# Designing a minibinder against a polymer-forming cytoskeletal protein

The target is a polymer-forming cytoskeletal protein from Paenibacillaceae.

Target sequence: MFKEAKRLIATDTLIGQGTMVEGSVVTEANLRIEGEFHGEIATKGEIVVGEFGIVKAELQATTLTIAGQVHGDVTVSGRLIITPSGQLHGNAVVQSIIVQEGGGFNGQCKMMTPSKSELSKAAKNGDDKQDKQDKQDKVRARQAG

Starting binder: SDITFNLNIRFFNEDDTPVTKDDDGVYVLLPDKDGELRVTMAERGSSTPLYDEPLDLSKGSLNITVKAKDGRVHKAKLTFSAQ

Predicted starting complex, target first:
Amino acid sequence: MFKEAKRLIATDTLIGQGTMVEGSVVTEANLRIEGEFHGEIATKGEIVVGEFGIVKAELQATTLTIAGQVHGDVTVSGRLIITPSGQLHGNAVVQSIIVQEGGGFNGQCKMMTPSKSELSKAAKNGDDKQDKQDKQDKVRARQAG
Amino acid sequence: SDITFNLNIRFFNEDDTPVTKDDDGVYVLLPDKDGELRVTMAERGSSTPLYDEPLDLSKGSLNITVKAKDGRVHKAKLTFSAQ
Repeated sequence: MFKEAKRLIATDTLIGQGTMVEGSVVTEANLRIEGEFHGEIATKGEIVVGEFGIVKAELQATTLTIAGQVHGDVTVSGRLIITPSGQLHGNAVVQSIIVQEGGGFNGQCKMMTPSKSELSKAAKNGDDKQDKQDKQDKVRARQAG
Repeated sequence: SDITFNLNIRFFNEDDTPVTKDDDGVYVLLPDKDGELRVTMAERGSSTPLYDEPLDLSKGSLNITVKAKDGRVHKAKLTFSAQ
């Protein structure tokens, strides 16, 4: 049961079209990149590379959505989503990867085995990703993800 | 247990031209389910995949052709190799 979602980041940091940044970003916030970024980004939140985004960087995030061009290594503790306009060239460490028709992936993929214990996933997610109840013991991840 | 492999995924129209950016209704998912790497291909919003098989890394490539409920043909090409 997969739900295609076009989700706008309602928070925090936008690198807009026409902007180029080189450097390192360490944050807890969600980021949306519609311009060009070189370097490194590490966040506990989500990264969205928009259709106009060009990223040449190492990326670390909980969720990564790619609608633009990404070259580099990505480490995603959850789900990597490549949309119809998105391309990823590089190595990916993920729990799962969704490539929507039109999108593309080329590189080395390392699939981390999700915890079989729903308890472990519930504890990690708190209640932020499940508007239902959080439990110290947790679920299969298929719907909450 | 982690699984590492090289992977290329691309999509094609019925006439084998590459898919351009389009709001299509299918996707490819690579889950790791209970230690078994699978490849599925499904319409958006469907709980029933059009394709669902274990990914056999020894094959080197996989060409998937499916017909969606609306009659459109969708093709994906995966190439891969074990690490």

Every structure and outcome here was predicted by a model, and none has been tested experimentally.

1. The first design combined D2W, F5K and V19K in the binder, and in a word, the prediction was worse, by a wide margin. The model could no longer place the binder with confidence. D2 had formed a salt bridge with the target's K110, F5 in the first strand had packed against target C109 and M111, and V19 had touched target E101 and G102. Putting a charge on that greasy C109/M111 patch was a plausible culprit, though the mutations could not be separated.

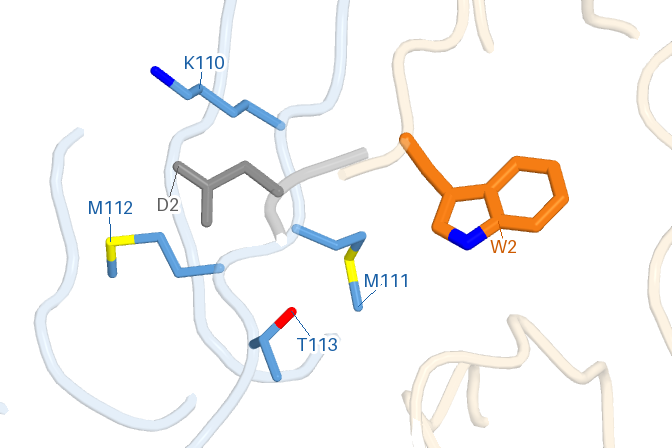
D2W near target K110, M111 and T113, with the old side chain in gray, the new one in orange and target residues in blue. Throughout, dashed lines are the polar contacts of just the one model drawn; a bond that most other predictions lack is treated as absent in the text.

2. With I9F and the loop mutation D24N, predicted binding was impaired. F9 kept isoleucine's packing on target V99 and its backbone hydrogen bond to F105, and N24 reached target E101. But the binder shifted and its L7 lost target C109, perhaps because the ring needed more room.

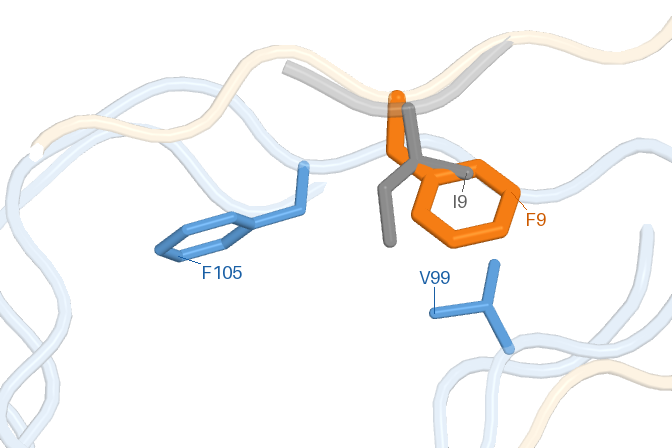
I9F with target V99 and F105.

3. Given I3F and F5N, the model expected greatly diminished binding. No reliable pose emerged. Both original residues had made backbone hydrogen bonds to the target, I3 with M111 and F5 with C109. A small, polar asparagine was probably a poor cover for the patch beneath F5, although I3F may have contributed.

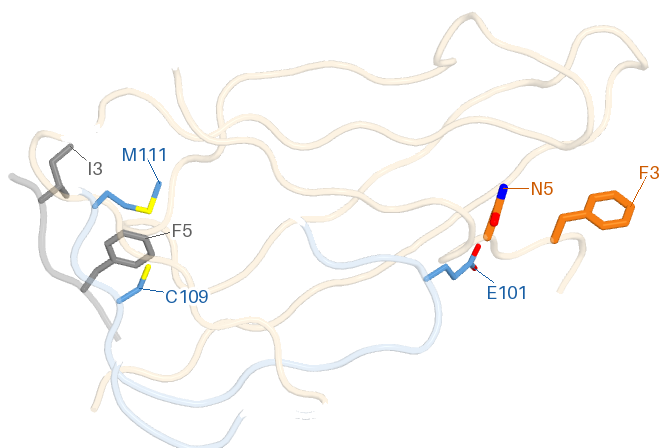
F5N and I3F with target C109 and M111.

4. Applied to the starting binder, I3L, V19K and D70N favored binding in the prediction, and this became the working design. L3 kept the backbone bond to target M111, and N70, like the aspartate before it, made no lasting contact. K19 lost target G102 but stayed against E101, where a positive charge may have helped. The binder's D22 also settled against target P84.

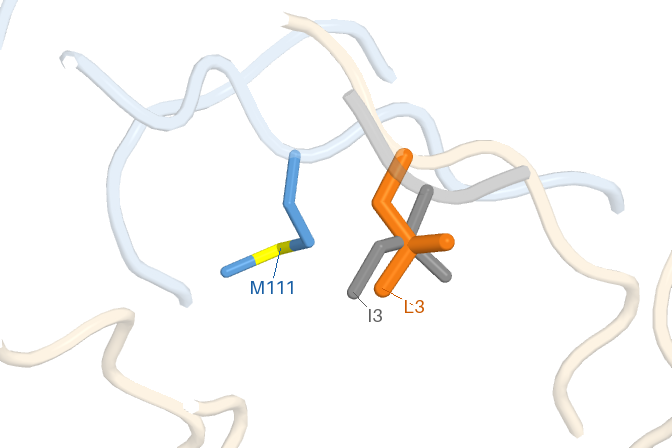
I3L beside target M111.

5. In this binder, D24S and P31Y boosted predicted binding, and both joined the working design. D24 had made no stable contact, whereas S24 hydrogen-bonded to target E101. In the second strand, P31 had only grazed the target, while Y31 packed on its S96. The binder's F11 gained target G102, and K21 engaged target P84 and S85 as D22 let go of P84. Removing an acid near E101 and freeing a strand of proline could both have helped.

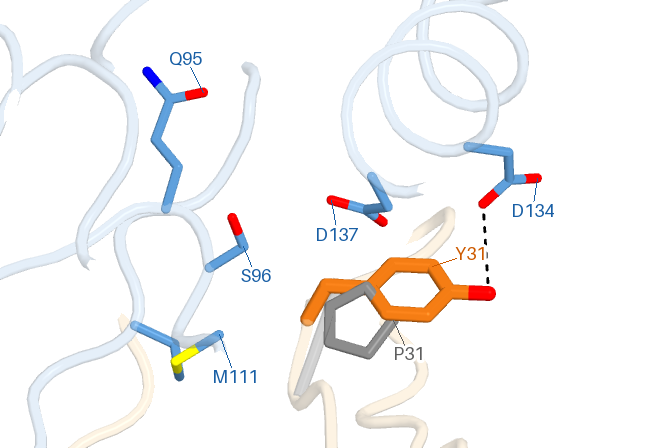
P31Y with target Q95, S96 and M111.

6. Relative to the working design, L7K and L30A greatly weakened the modelled association. L7 had packed on target F105 and C109, and L30 on I97, each with a backbone hydrogen bond as well. Their replacements hardly reached the target. The binder moved, and its F5, N8 and I9 lost contacts too, suggesting that hydrophobic packing had helped hold the strands in place.

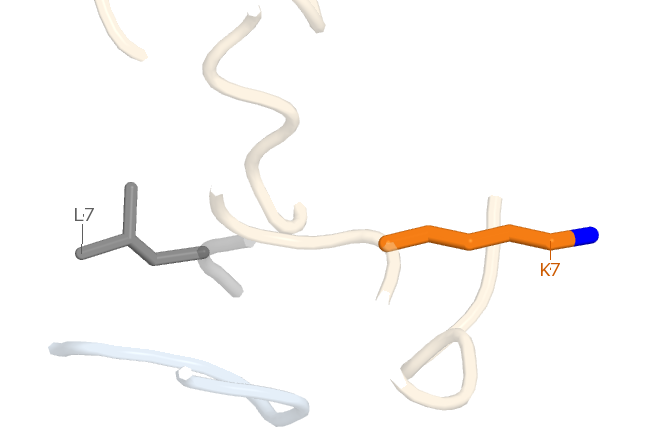
L7K, with no target residue close enough to be drawn.

7. For S47E with K75H, the one-word forecast was neutral, so the working design stood. Loop position 47 made no lasting contact with either side chain, and position 75 only brushed target E101 before and after. Both apparently lay too far out to matter much.

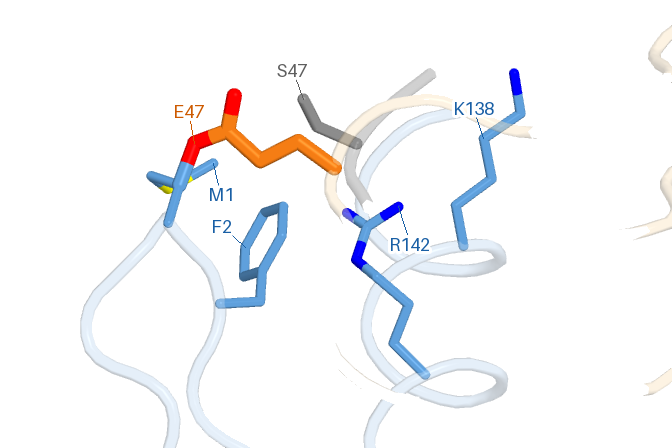
S47E with target M1, F2, K138 and R142.

8. The K21E and Y31A variant was impaired in computed binding. E21 gave up lysine's backbone bond to target P84 and its packing on S85, and lay loosely near the like-charged E101. A31 still touched target S96, while the binder's F11 lost G102. The contacts pointed toward the charge reversal, though the missing ring could also have mattered.

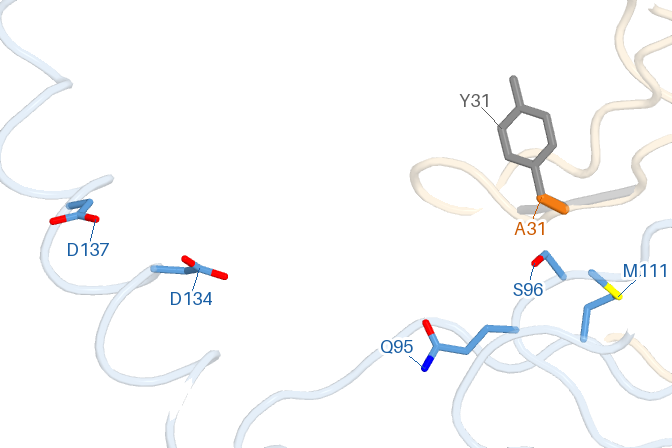
Y31A with target Q95, S96 and M111.

9. Given F5A and Y27W, expected binding fell steeply. The model again found no trustworthy pose. Alanine removed most of the side chain that had covered target C109 and M111, and tryptophan enlarged the one resting on target I98 and Q100. The earlier results with lysine and asparagine made position 5 the likelier cause.

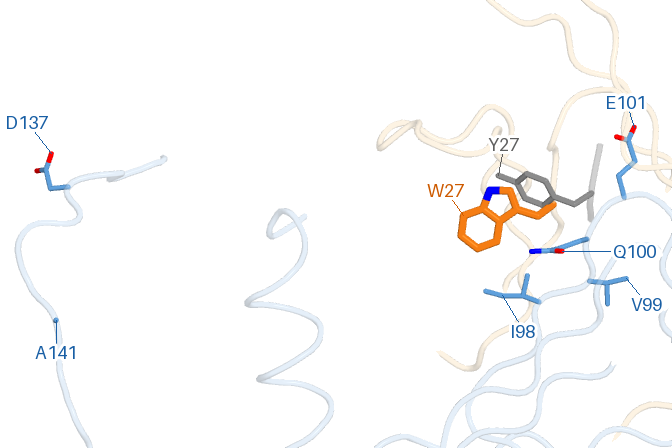
Y27W with target I98, V99 and Q100.

10. Together, F5Y, Y27A and L30I were predicted to disfavor binding. Y5 held on to target C109 but no longer packed on M111, and A27 kept target Q100 but lost I98. I30 preserved leucine's contacts with target I97 and added M111, which seemingly did not make up for the lost packing.

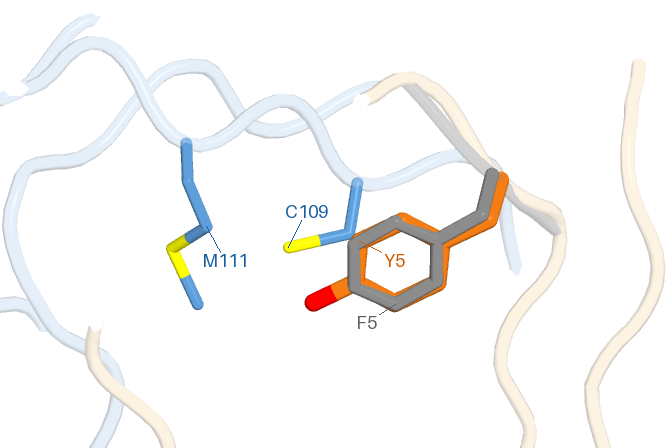
F5Y with target C109 and M111.

11. S1Q, I9H and K33T sharply reduced predicted binding. Q1 gained a backbone hydrogen bond to target T113, and position 33 stayed clear of the interface. H9 retained the contacts with target V99 and F105, but the binder shifted and its L7 lost target C109, just as with F9. This site seemed to suit a branched aliphatic side chain better than a ring.

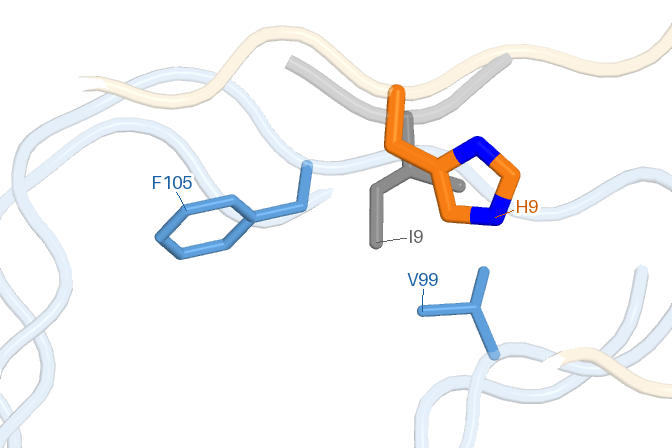
I9H with target V99 and F105.

12. D32L and K33V left the modelled association about where it was. L32 packed on target M111, which aspartate had only skimmed, and V33 remained out of contact. The binder's Y31 lost target S96, so one contact may simply have been traded for another.

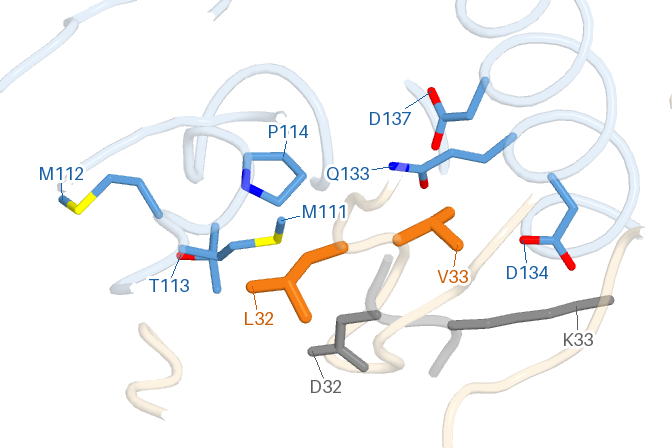
D32L and K33V near target M111, T113 and P114.

13. The prediction for D22K with S24N came down to one word: neutral. K22 stayed on the fringe of target P84 and E101, as aspartate had, and N24 kept serine's hydrogen bond to E101. That N24 was tolerated here made I9F the stronger suspect in design 2.

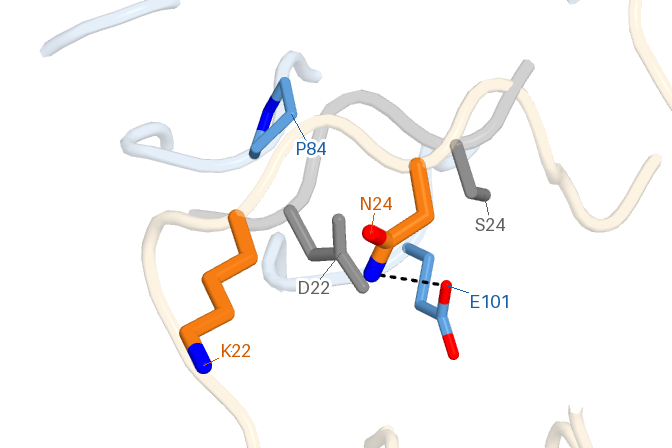
D22K and S24N with target P84 and E101.

14. With L7K and F11H, predicted binding was badly impaired. K7 kept the backbone bond to target G107 but lost the packing on F105 and C109. F11, in the first strand, had lain across the target from V99 to G103, and H11 missed the glycines despite a new hydrogen bond to the V99 backbone. The pose shifted, and the binder's K21 and H74 lost contacts. Polar groups appeared to be poor substitutes for this packing.

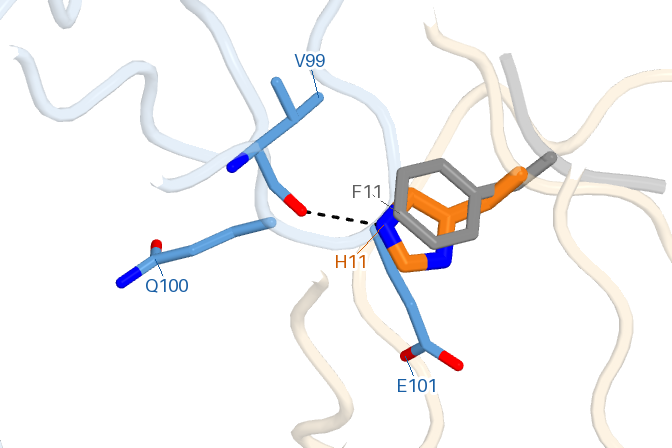
F11H with target V99, Q100 and E101.

15. Given F5L, F11L and D32K, the model expected diminished binding. L5 kept only its backbone bond to target C109, and L11 packed on just V99 and E101. K32 gained packing on target M111 and a hydrogen bond to T113. Still, the binder moved and K21 again left target P84 and S85, hinting that the F11 ring supported the neighboring loop.

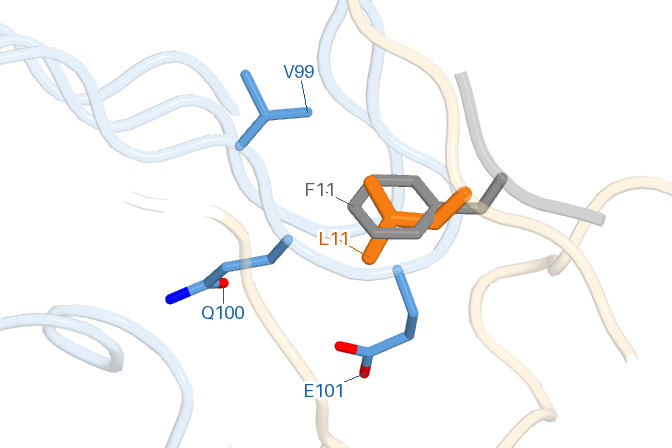
F11L with target V99, Q100 and E101.

16. Applied to the working design, F11I, Y31R and K33D strongly disfavored binding in the model. R31 still packed on target S96, and D33 made no stable contact. I11 touched target Q100 and E101 but lost V99 and the glycines, and the binder's K21 came away once more. Being hydrophobic did not seem to be enough at position 11.

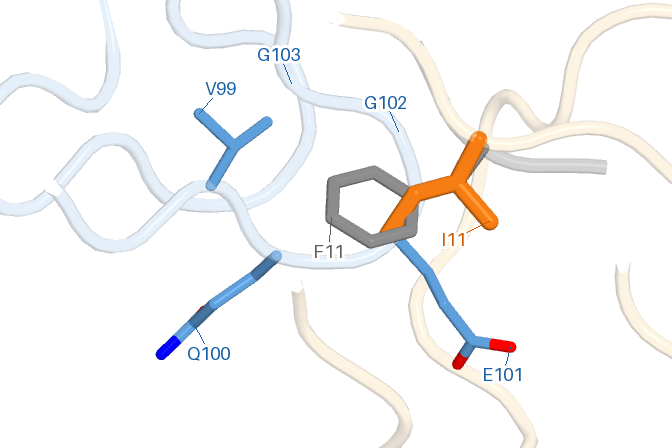
F11I with target V99 through G103.

17. F11L, L29A and L30N cut predicted binding severely. L11 touched only target E101. In the second strand, A29 lost leucine's packing on target I98 and took over the backbone bond to I97, while N30 moved to S96. The strand appeared to have slipped, plausibly for want of its hydrophobic side chains.

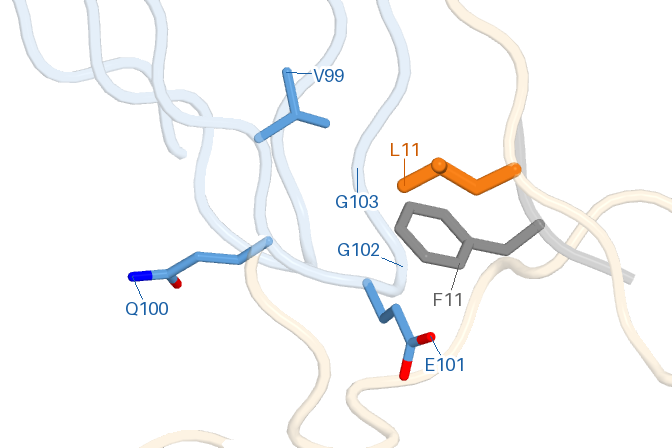
F11L with target V99 through G103.

18. D2N and F5L did not appreciably alter the computed association. N2 packed on target K110 as aspartate had. L5 lost the packing on target C109 and M111 but kept its backbone bond, and the contacts did not explain why this cost so little. Leucine may have been large and greasy enough to serve, which shifted suspicion in design 15 toward F11L.

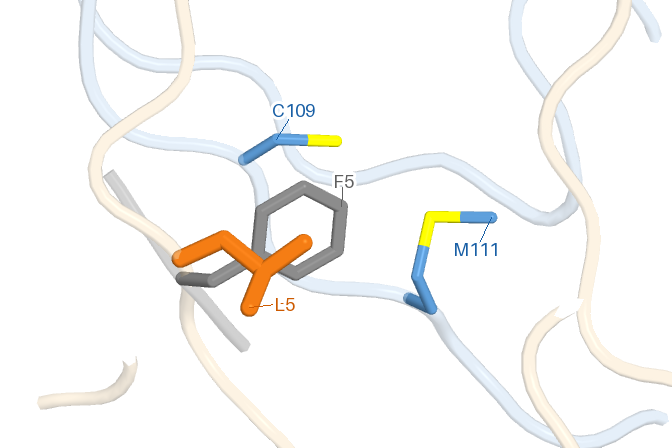
F5L with target C109 and M111.

19. In a word, L7Q with K33L was predicted to be worse. Q7 still packed on target F105 and added hydrogen bonds to the backbone of F105 and G107, but it lost C109. Since L33, like K33, stayed off the target, the likely lesson was that those bonds did not replace leucine's hydrophobic contact.

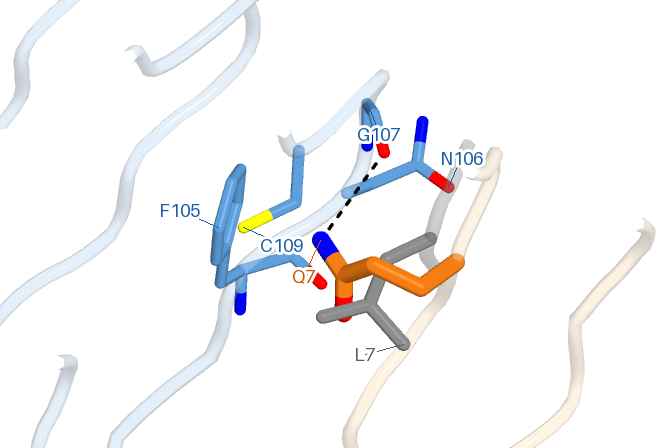
L7Q with target F105, G107 and C109.

The best binder overall was design 5, carrying I3L, V19K, D24S, P31Y and D70N. It was predicted to bind far better than the starting binder, with a confidently modelled interface.

Final binder: SDLTFNLNIRFFNEDDTPKTKDDSGVYVLLYDKDGELRVTMAERGSSTPLYDEPLDLSKGSLNITVKAKNGRVHKAKLTFSAQ

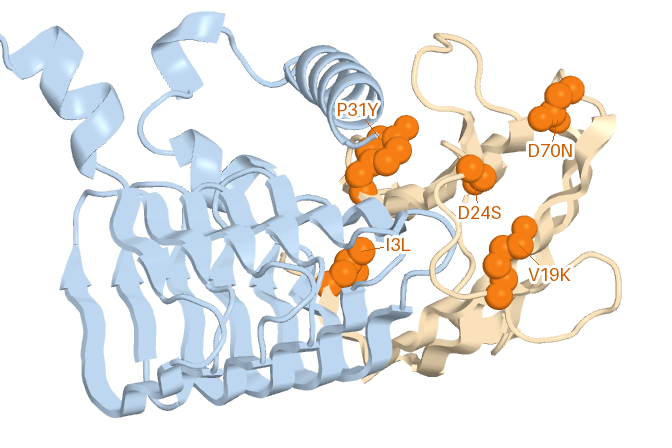
The final complex, with the target in pale blue, the binder in pale orange and the changed side chains as orange spheres.

The predictions favor a binder that pairs backbone to backbone with the target in two places: its first strand along target F105 to M111, and its second along I97 to E101. Because most mutations came in groups, the side-chain preferences are inferences.

On the binder's first strand, they favor a sizeable hydrophobic residue at position 5 (phenylalanine, with leucine tolerated), leucine at 7, isoleucine at 9 and phenylalanine at 11. On the second, they favor keeping Y27 and L29 over target I98, and L30 on I97. Around target E101, they lean toward positive or neutral polar partners: the binder's K19 formed a salt bridge to it in the final model, and S24 and H74 made hydrogen bonds. Binder K21 against target P84 and S85, and Y31 against S96, also look worth keeping, while positions 22, 32, 33, 47 and 75 seem more forgiving.

The predictions argue against tiny or polar residues at binder position 5, polar ones at 7, rings at 9, anything smaller than phenylalanine at 11, an acid at 21, and stripping the hydrophobic side chains from the second strand.